# Side-chain edits in a minibinder against RecX

The target is the regulatory protein RecX from Gammaproteobacteria.

Target sequence: MAKRETGCQTESEVYATAVGLLARREHSQRELETKLKTRGVMPELIESVLNRLVDERLQSDERFAEAYLRQRSGKGYGPRRIVAELRERGVDDALVSAQFREAVAQGEIDWYERAASVYSKKFGDRPIEDMKERAKRMRFLQYRGFDHDHIAVVLEGE

Starting binder sequence: EEEVTIKFKDDNGKEKTVTMAAKDFEEEEDPEENTTAGVFELEEKEYMAIVKNEDDEIHIYVIELQ

Predicted complex (target, then binder):
Amino acid sequence: MAKRETGCQTESEVYATAVGLLARREHSQRELETKLKTRGVMPELIESVLNRLVDERLQSDERFAEAYLRQRSGKGYGPRRIVAELRERGVDDALVSAQFREAVAQGEIDWYERAASVYSKKFGDRPIEDMKERAKRMRFLQYRGFDHDHIAVVLEGE
Amino acid sequence: EEEVTIKFKDDNGKEKTVTMAAKDFEEEEDPEENTTAGVFELEEKEYMAIVKNEDDEIHIYVIELQ
């Protein structure tokens, strides 16, 4: 007899699952594909459902990238980190570059200001007393994904 | 032996592979993000590998440190 838990899902059920995911937040196409694969959905059905969601404009890598950049930058992550995260989620490099240029051009993000804010929140106004402390602070800003230029300005201002 | 093999693309888009020991991921630990990070050098460049657990998936990010 057929099992209901895996491999037996209908297109209507898979579509409803995907719409439910998208209702909570934007997803990249690769993210949805991965989540549906983990739920045991057959590849042909995944492809059919994803094509439908794209055609209906319910899924958009562009909207996902925009929302992701806004969220992660707001949490104090820098451009190198966010680029790596978007690439891992399957967003095209050209689209990623366009989103970053747009955000800076529109004044929504100033990466120097963001690096200074993250630094201030983490370390306050405590002075750097030795080179070991300086290296620790540099490594933290690198972990957050800020570029060398952003880090240099922050550490020089201290 | 506790090792992890990481595939990533460098700045030129060329795929690279590095093997790191699990203990090398103690450079940064961030429980709020469920991440750990380790630093490695490959071809005279320094990188940070960041491992994050999210939604029953493991994500690995690689950032060149320059």

All structures and binding effects here are computed predictions that have yet to be tested by experiment.

## Step 1: Tyr61His/Glu64Lys

Tyr61His/Glu64Lys is predicted to weaken binding greatly relative to the starting design, which remains the parent sequence. On binder strand 5, His61 keeps the tyrosine's packing against target Ala84, Glu85 and Glu88 but loses its hydrogen bond to Arg89. Binder Lys64 gains a backbone hydrogen bond to target Arg80, which loses its salt bridge with binder Asp11. The smaller, more polar ring may suit this helical surface poorly, although neither edit is tested alone.

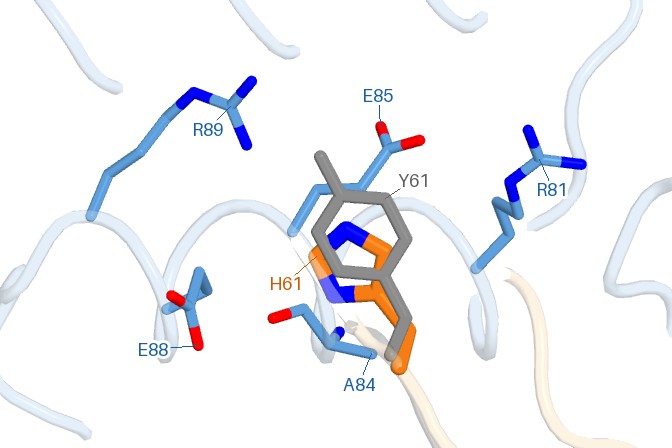
Binder Tyr61His, with the old side chain gray and the new one orange, beside target Ala84, Glu85, Glu88 and Arg89 in blue. Each close-up shows one of several predicted models, with close polar atoms joined by dashes; only those that persist from model to model count as bonds in the text.

## Step 2: Met48Val/Glu54Trp/Glu64Asp/Leu65Thr

Met48Val/Glu54Trp/Glu64Asp/Leu65Thr comes out far behind in the prediction, with no reliable bound structure. In the parent sequence, Met48 lies against target Arg139 and Tyr143, and binder Leu65 against target Gln142, while the two replaced glutamates only graze RecX. Shortening both packing side chains plausibly removes useful nonpolar contact.

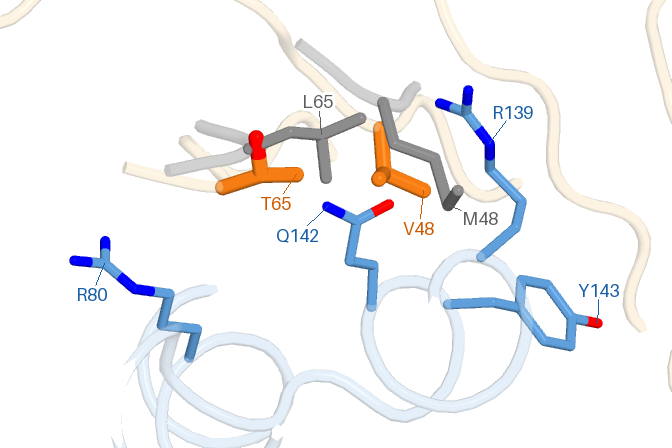
Binder Met48Val/Leu65Thr with target Arg80, Arg139, Gln142 and Tyr143.

## Step 3: Asp30Arg/Glu33Asp/Glu46Asp/Glu64Met

With Asp30Arg/Glu33Asp/Glu46Asp/Glu64Met, predicted affinity is much lower, and the binder cannot be placed with confidence. Before the edits, binder Asp30 hydrogen-bonds to target Tyr143, while binder Glu33 and Glu46 form salt bridges with target Arg72 and Arg139, respectively. Reversing one charge and shortening two acids probably spoils the match to this basic surface.

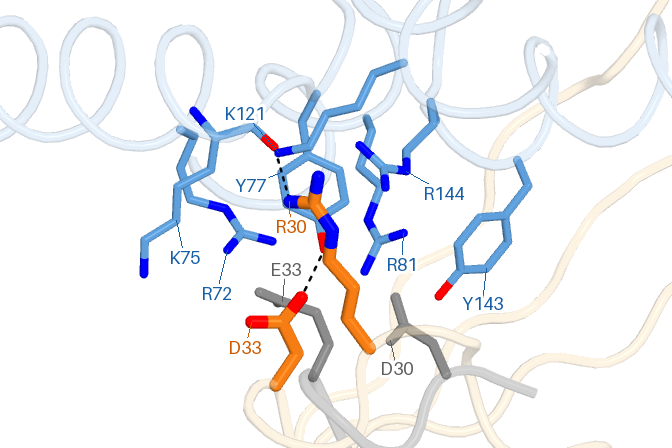
Binder Asp30Arg/Glu33Asp with target Arg72, Tyr77, Tyr143 and Arg144.

## Step 4: Tyr61Gln/Glu64Pro

Tyr61Gln/Glu64Pro is predicted to bind far worse. Binder Gln61 only brushes the target helix that the ring covered. Binder Asp11 loses its salt bridge to target Arg80, and binder Glu33 and His59 lose hydrogen bonds to target Tyr77 and Glu88. The missing ring is a likely cause, though proline may also strain the strand.

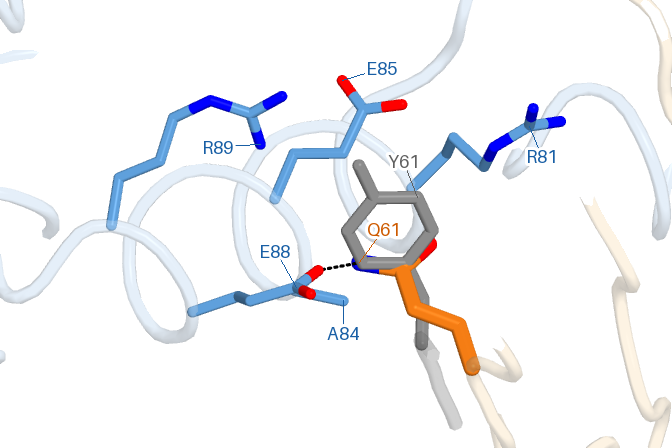
Binder Tyr61Gln with target Arg81, Ala84, Glu85 and Glu88.

## Step 5: Glu28Pro/Glu33Arg/Ile63Lys/Glu64Lys

For Glu28Pro/Glu33Arg/Ile63Lys/Glu64Lys, predicted binding is sharply reduced, and no dependable complex emerges. In the parent sequence, Glu33 pairs with target Arg72, and binder Ile63 rests on target Arg80 and Arg81. Placing positive charges beside these arginines probably causes repulsion.

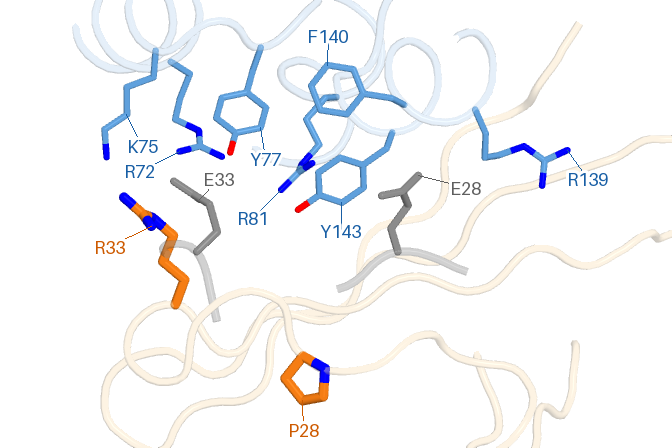
Binder Glu28Pro/Glu33Arg overlaid on the parent's pose, with target Arg72, Tyr77, Arg81 and Tyr143.

## Step 6: Ala37Met/Tyr61Phe

Ala37Met/Tyr61Phe is predicted to strengthen binding, and both edits enter the parent sequence. Binder Phe61 still covers target Ala84, Glu85 and Glu88 without the hydrogen bond to Arg89, suggesting that the ring matters more than the hydroxyl. Binder Met37 only skims target Arg81 and Tyr143, whereas alanine packed against Tyr143. Binder Glu28 leaves that tyrosine for a hydrogen bond with target Tyr77 and a salt bridge with Arg81. The gain cannot be assigned to either edit alone.

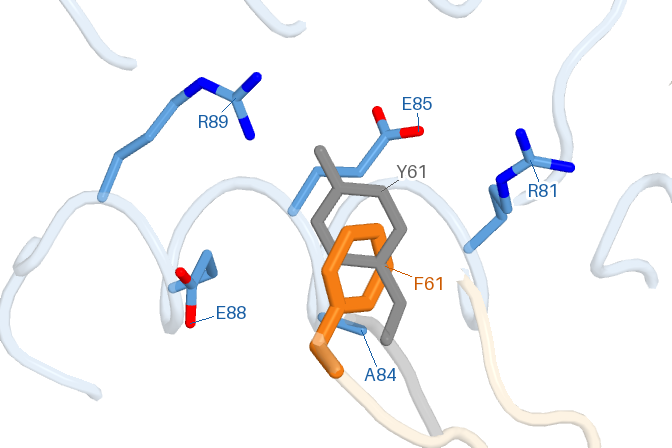
Binder Tyr61Phe with target Ala84, Glu85, Glu88 and Arg89.

## Step 7: Val39Ile/Met48Glu/His59Lys/Ile60Val

Val39Ile/Met48Glu/His59Lys/Ile60Val is predicted to bind much worse than the new parent sequence. Binder Lys59 replaces histidine's hydrogen bond to target Glu88 with a salt bridge, but brings positive charge near target Arg89. Binder Glu48 sets a charged side chain against target Tyr143, where methionine lay. Either change could outweigh the packing that binder Ile39 adds on target Arg139. Binder position 60 loses only a marginal contact.

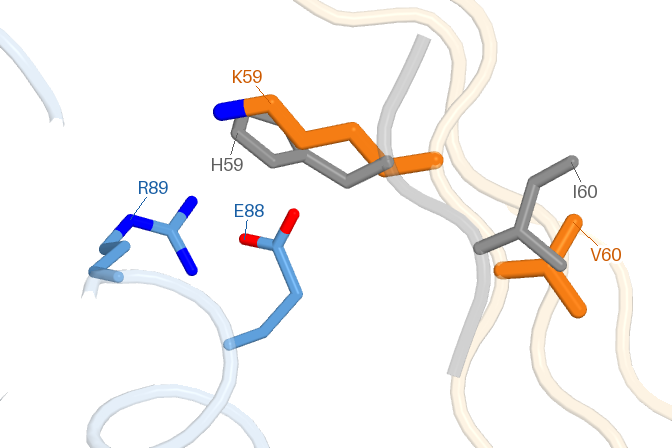
Binder His59Lys/Ile60Val with target Glu88 and Arg89.

## Step 8: Glu28Ile/Thr35Val

After Glu28Ile/Thr35Val, predicted binding is essentially unchanged, so the parent sequence stays. Both new side chains settle against target Tyr143, and binder position 28 gives up its polar contacts with target Tyr77 and Arg81. Binder Asp30 gains hydrogen bonds to both tyrosines. Gains and losses appear to balance.

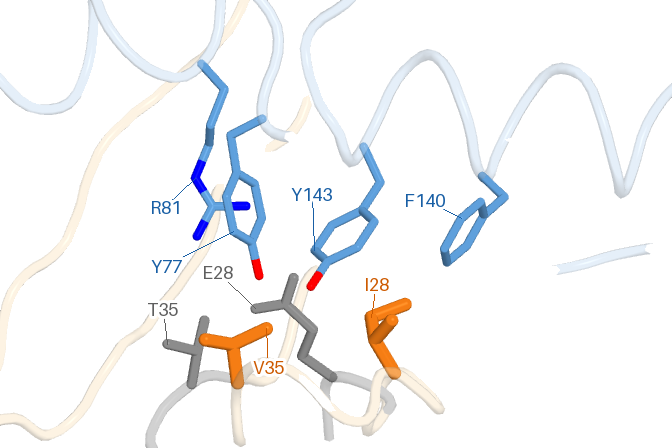
Binder Glu28Ile/Thr35Val with target Tyr77, Arg81, Phe140 and Tyr143.

## Step 9: Ile63Leu/Glu64Asp

Ile63Leu/Glu64Asp comes out about level in the prediction and is not kept. Binder Leu63 contacts target Arg80 and Arg81 instead of Arg81 and Ala84, and binder Asp64 makes a backbone hydrogen bond to target Arg80. Either branched hydrophobic residue seems able to lie along the nonpolar parts of the arginines.

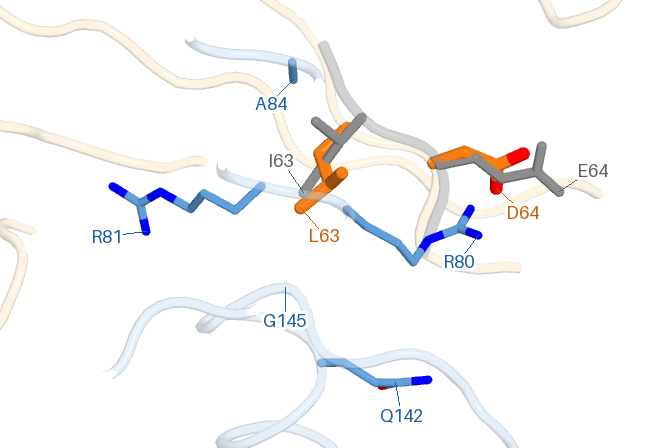
Binder Ile63Leu/Glu64Asp with target Arg80, Arg81 and Ala84.

## Step 10: Glu33Lys/Glu64Trp

Glu33Lys/Glu64Trp lowers predicted affinity. Binder Glu33 forms salt bridges with target Arg72 and Lys75 and leans on Tyr77, whereas the lysine finds no lasting partner. The binder shifts, and its Glu28 loses contact with target Tyr77 and Arg81. Charge reversal is the likelier cause, since binder Trp64 still reaches target Arg80 through a backbone hydrogen bond.

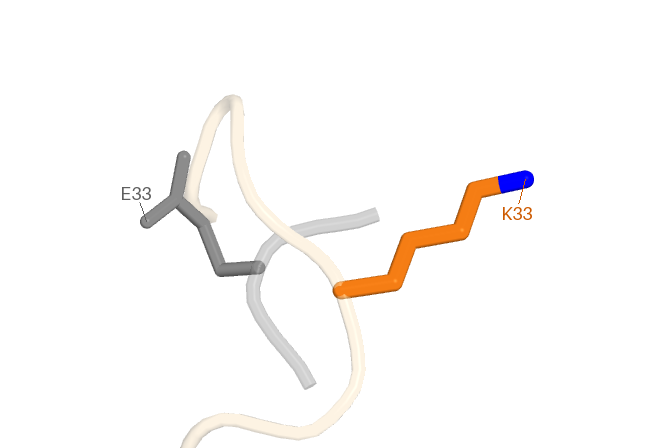
Binder Glu33Lys, with the old binder overlaid on the new pose and no target residue near enough to draw.

## Step 11: Glu28Arg/Glu57Tyr

Glu28Arg/Glu57Tyr is predicted to weaken binding severely. Binder Arg28 lies on target Tyr143, giving up glutamate's contacts with Tyr77 and Arg81, while binder Tyr57 packs more closely against target Thr34. Binder Glu29 and Asp55 lose salt bridges to target Lys122 and Lys35. Isoleucine at position 28 makes a similar move in step 8 without a net penalty, so the positive charge may be responsible, though the new tyrosine could contribute.

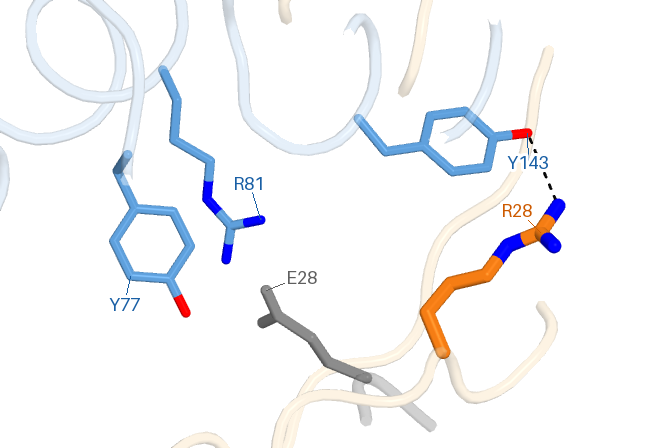
Binder Glu28Arg with target Tyr77, Arg81 and Tyr143.

## Step 12: Val39Glu/Asp55Trp/His59Ala/Glu64Asp

Val39Glu/Asp55Trp/His59Ala/Glu64Asp falls far behind in the prediction. Binder Trp55 rests on target Arg25 but forfeits aspartate's salt bridges to Arg25 and Lys35. Binder Ala59 loses the hydrogen bond to target Glu88 and scarcely reaches it. These losses probably outweigh the new hydrogen bond from binder Glu39 to target Tyr143.

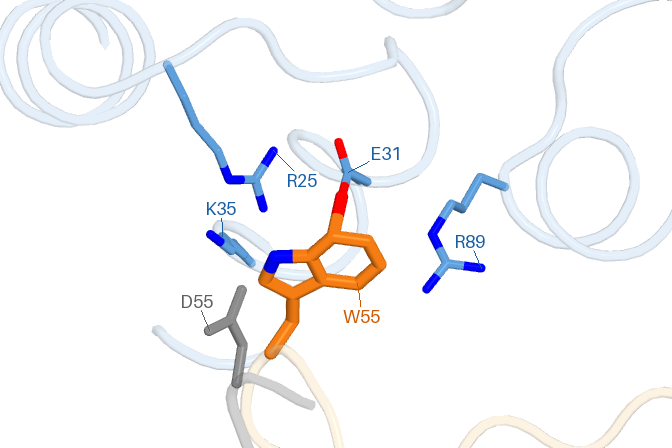
Binder Asp55Trp with target Arg25, Glu31, Lys35 and Arg89.

## Step 13: Glu57Arg/Phe61Gln

With Glu57Arg/Phe61Gln, predicted binding is greatly reduced, and the bound arrangement is uncertain. In the parent sequence, Glu57 hardly meets target Thr34, whereas binder Phe61 covers target Ala84, Glu85 and Glu88. As in step 4, removing the ring is the more plausible explanation.

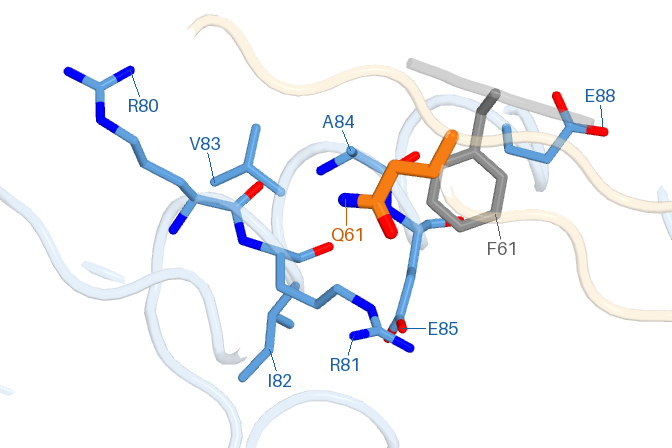
Binder Phe61Gln overlaid on the parent's pose, with target Arg81, Ala84, Glu85 and Glu88.

## Step 14: Lys16His/Ala21Pro/Asp24Glu/Glu28Met

Lys16His/Ala21Pro/Asp24Glu/Glu28Met is predicted to bind better and becomes the parent sequence. Binder Met28 trades glutamate's contacts with target Tyr77 and Arg81 for packing against Tyr143, whose ring suits a flexible nonpolar chain. The other three positions have no consistent target contact before or after. The binder shifts: its Asp30 hydrogen-bonds to target Tyr77, and its Lys9 and Glu29 gain backbone hydrogen bonds to target Arg87 and Lys122, while salt bridges to target Lys122 and Arg139 disappear. Met28 may drive this, but indirect effects of the other edits cannot be excluded.

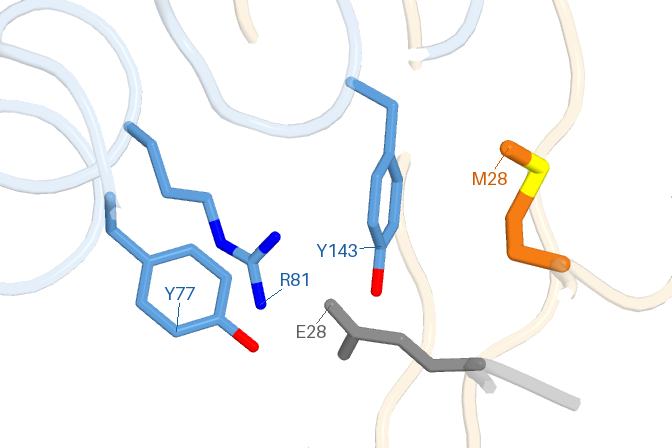
Binder Glu28Met with target Tyr77, Arg81 and Tyr143.

## Step 15: Lys9Tyr/Glu29Arg/Glu54Asp/Ile63Arg

Lys9Tyr/Glu29Arg/Glu54Asp/Ile63Arg has far lower predicted affinity and yields no trustworthy pose. In the parent sequence, these four positions all meet basic target residues: Arg87, Lys122, Arg89 and the Arg80–Arg81 pair, respectively. The two added arginines are probably repelled, and the shorter binder Asp54 may miss the salt bridge to target Arg89.

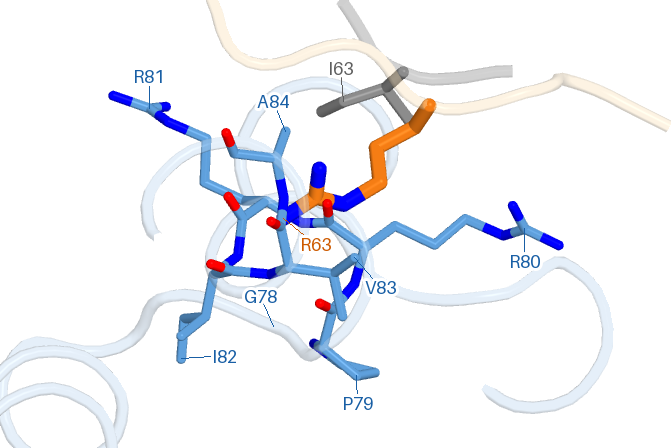
Binder Ile63Arg overlaid on the parent's pose, with target Arg80, Arg81 and Ala84.

## Step 16: Glu32Tyr/Ile50Phe/His59Asn/Phe61Tyr

Glu32Tyr/Ile50Phe/His59Asn/Phe61Tyr is predicted to bind much worse, with no well-defined placement on RecX. Beforehand, binder Glu32 sits against target Tyr77, and binder Ile50 against target Arg81 and Tyr143. Rings may crowd these sites, and binder Asn59 may not reproduce histidine's contact with target Glu88. Binder Tyr61 is an unlikely sole cause, since the starting design accommodates it.

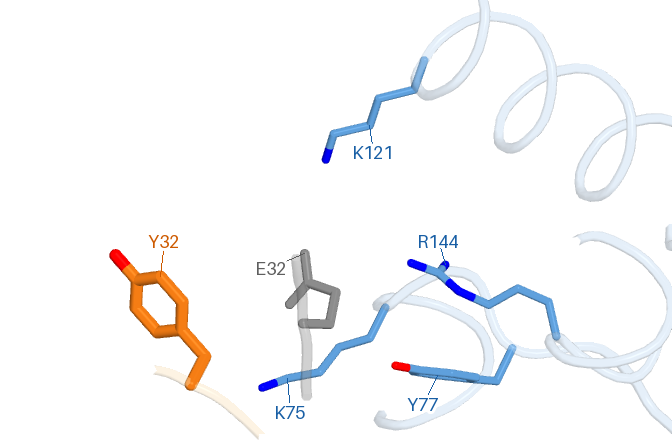
Binder Glu32Tyr overlaid on the parent's pose, with target Lys75, Tyr77, Lys121 and Arg144.

## Final design

The best design comes from step 14 and carries Lys16His/Ala21Pro/Asp24Glu/Glu28Met/Ala37Met/Tyr61Phe. It is predicted to bind far better than the starting design, with a confidently modelled interface.

Final binder sequence: EEEVTIKFKDDNGKEHTVTMPAKEFEEMEDPEENTTMGVFELEEKEYMAIVKNEDDEIHIFVIELQ

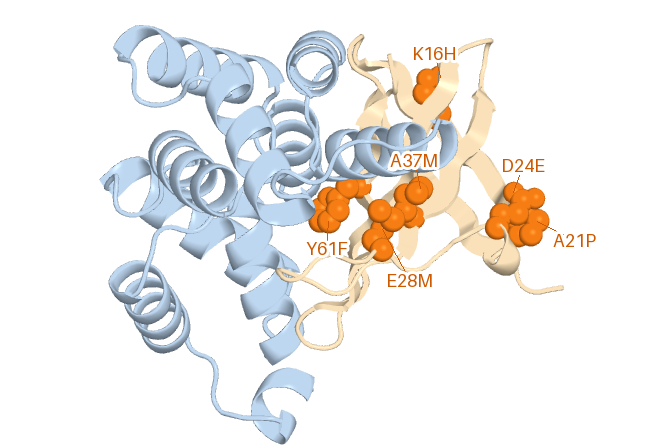
The final complex, with the target pale blue, the binder pale orange and side chains that differ from the start as orange spheres.

## What the predictions favor against RecX

The predictions favor nonpolar packing bordered by acidic residues, although each position's role is inferred from combined edits. Binder Met28, Met48 and Ile50 gather around target Tyr143. Binder Phe61 covers target Ala84, Glu85 and Glu88, with binder His59 hydrogen-bonding to the last. Isoleucine or leucine at binder position 63 suits target Arg80 and Arg81.

Among the binder's acids, Glu33 pairs with target Arg72 and Arg81, and Asp30 with target Arg144, while both hydrogen-bond to target Tyr77 and Tyr143. Binder Asp11 and Glu54 add further salt bridges to target arginines.

The main thing to avoid is new positive charge facing this basic surface: every variant with lysine or arginine at binder position 28, 29, 30, 33, 59 or 63 is predicted to bind worse. The predictions also disfavor variants with histidine or glutamine at 61, valine or glutamate at 48, or any tested replacement of His59.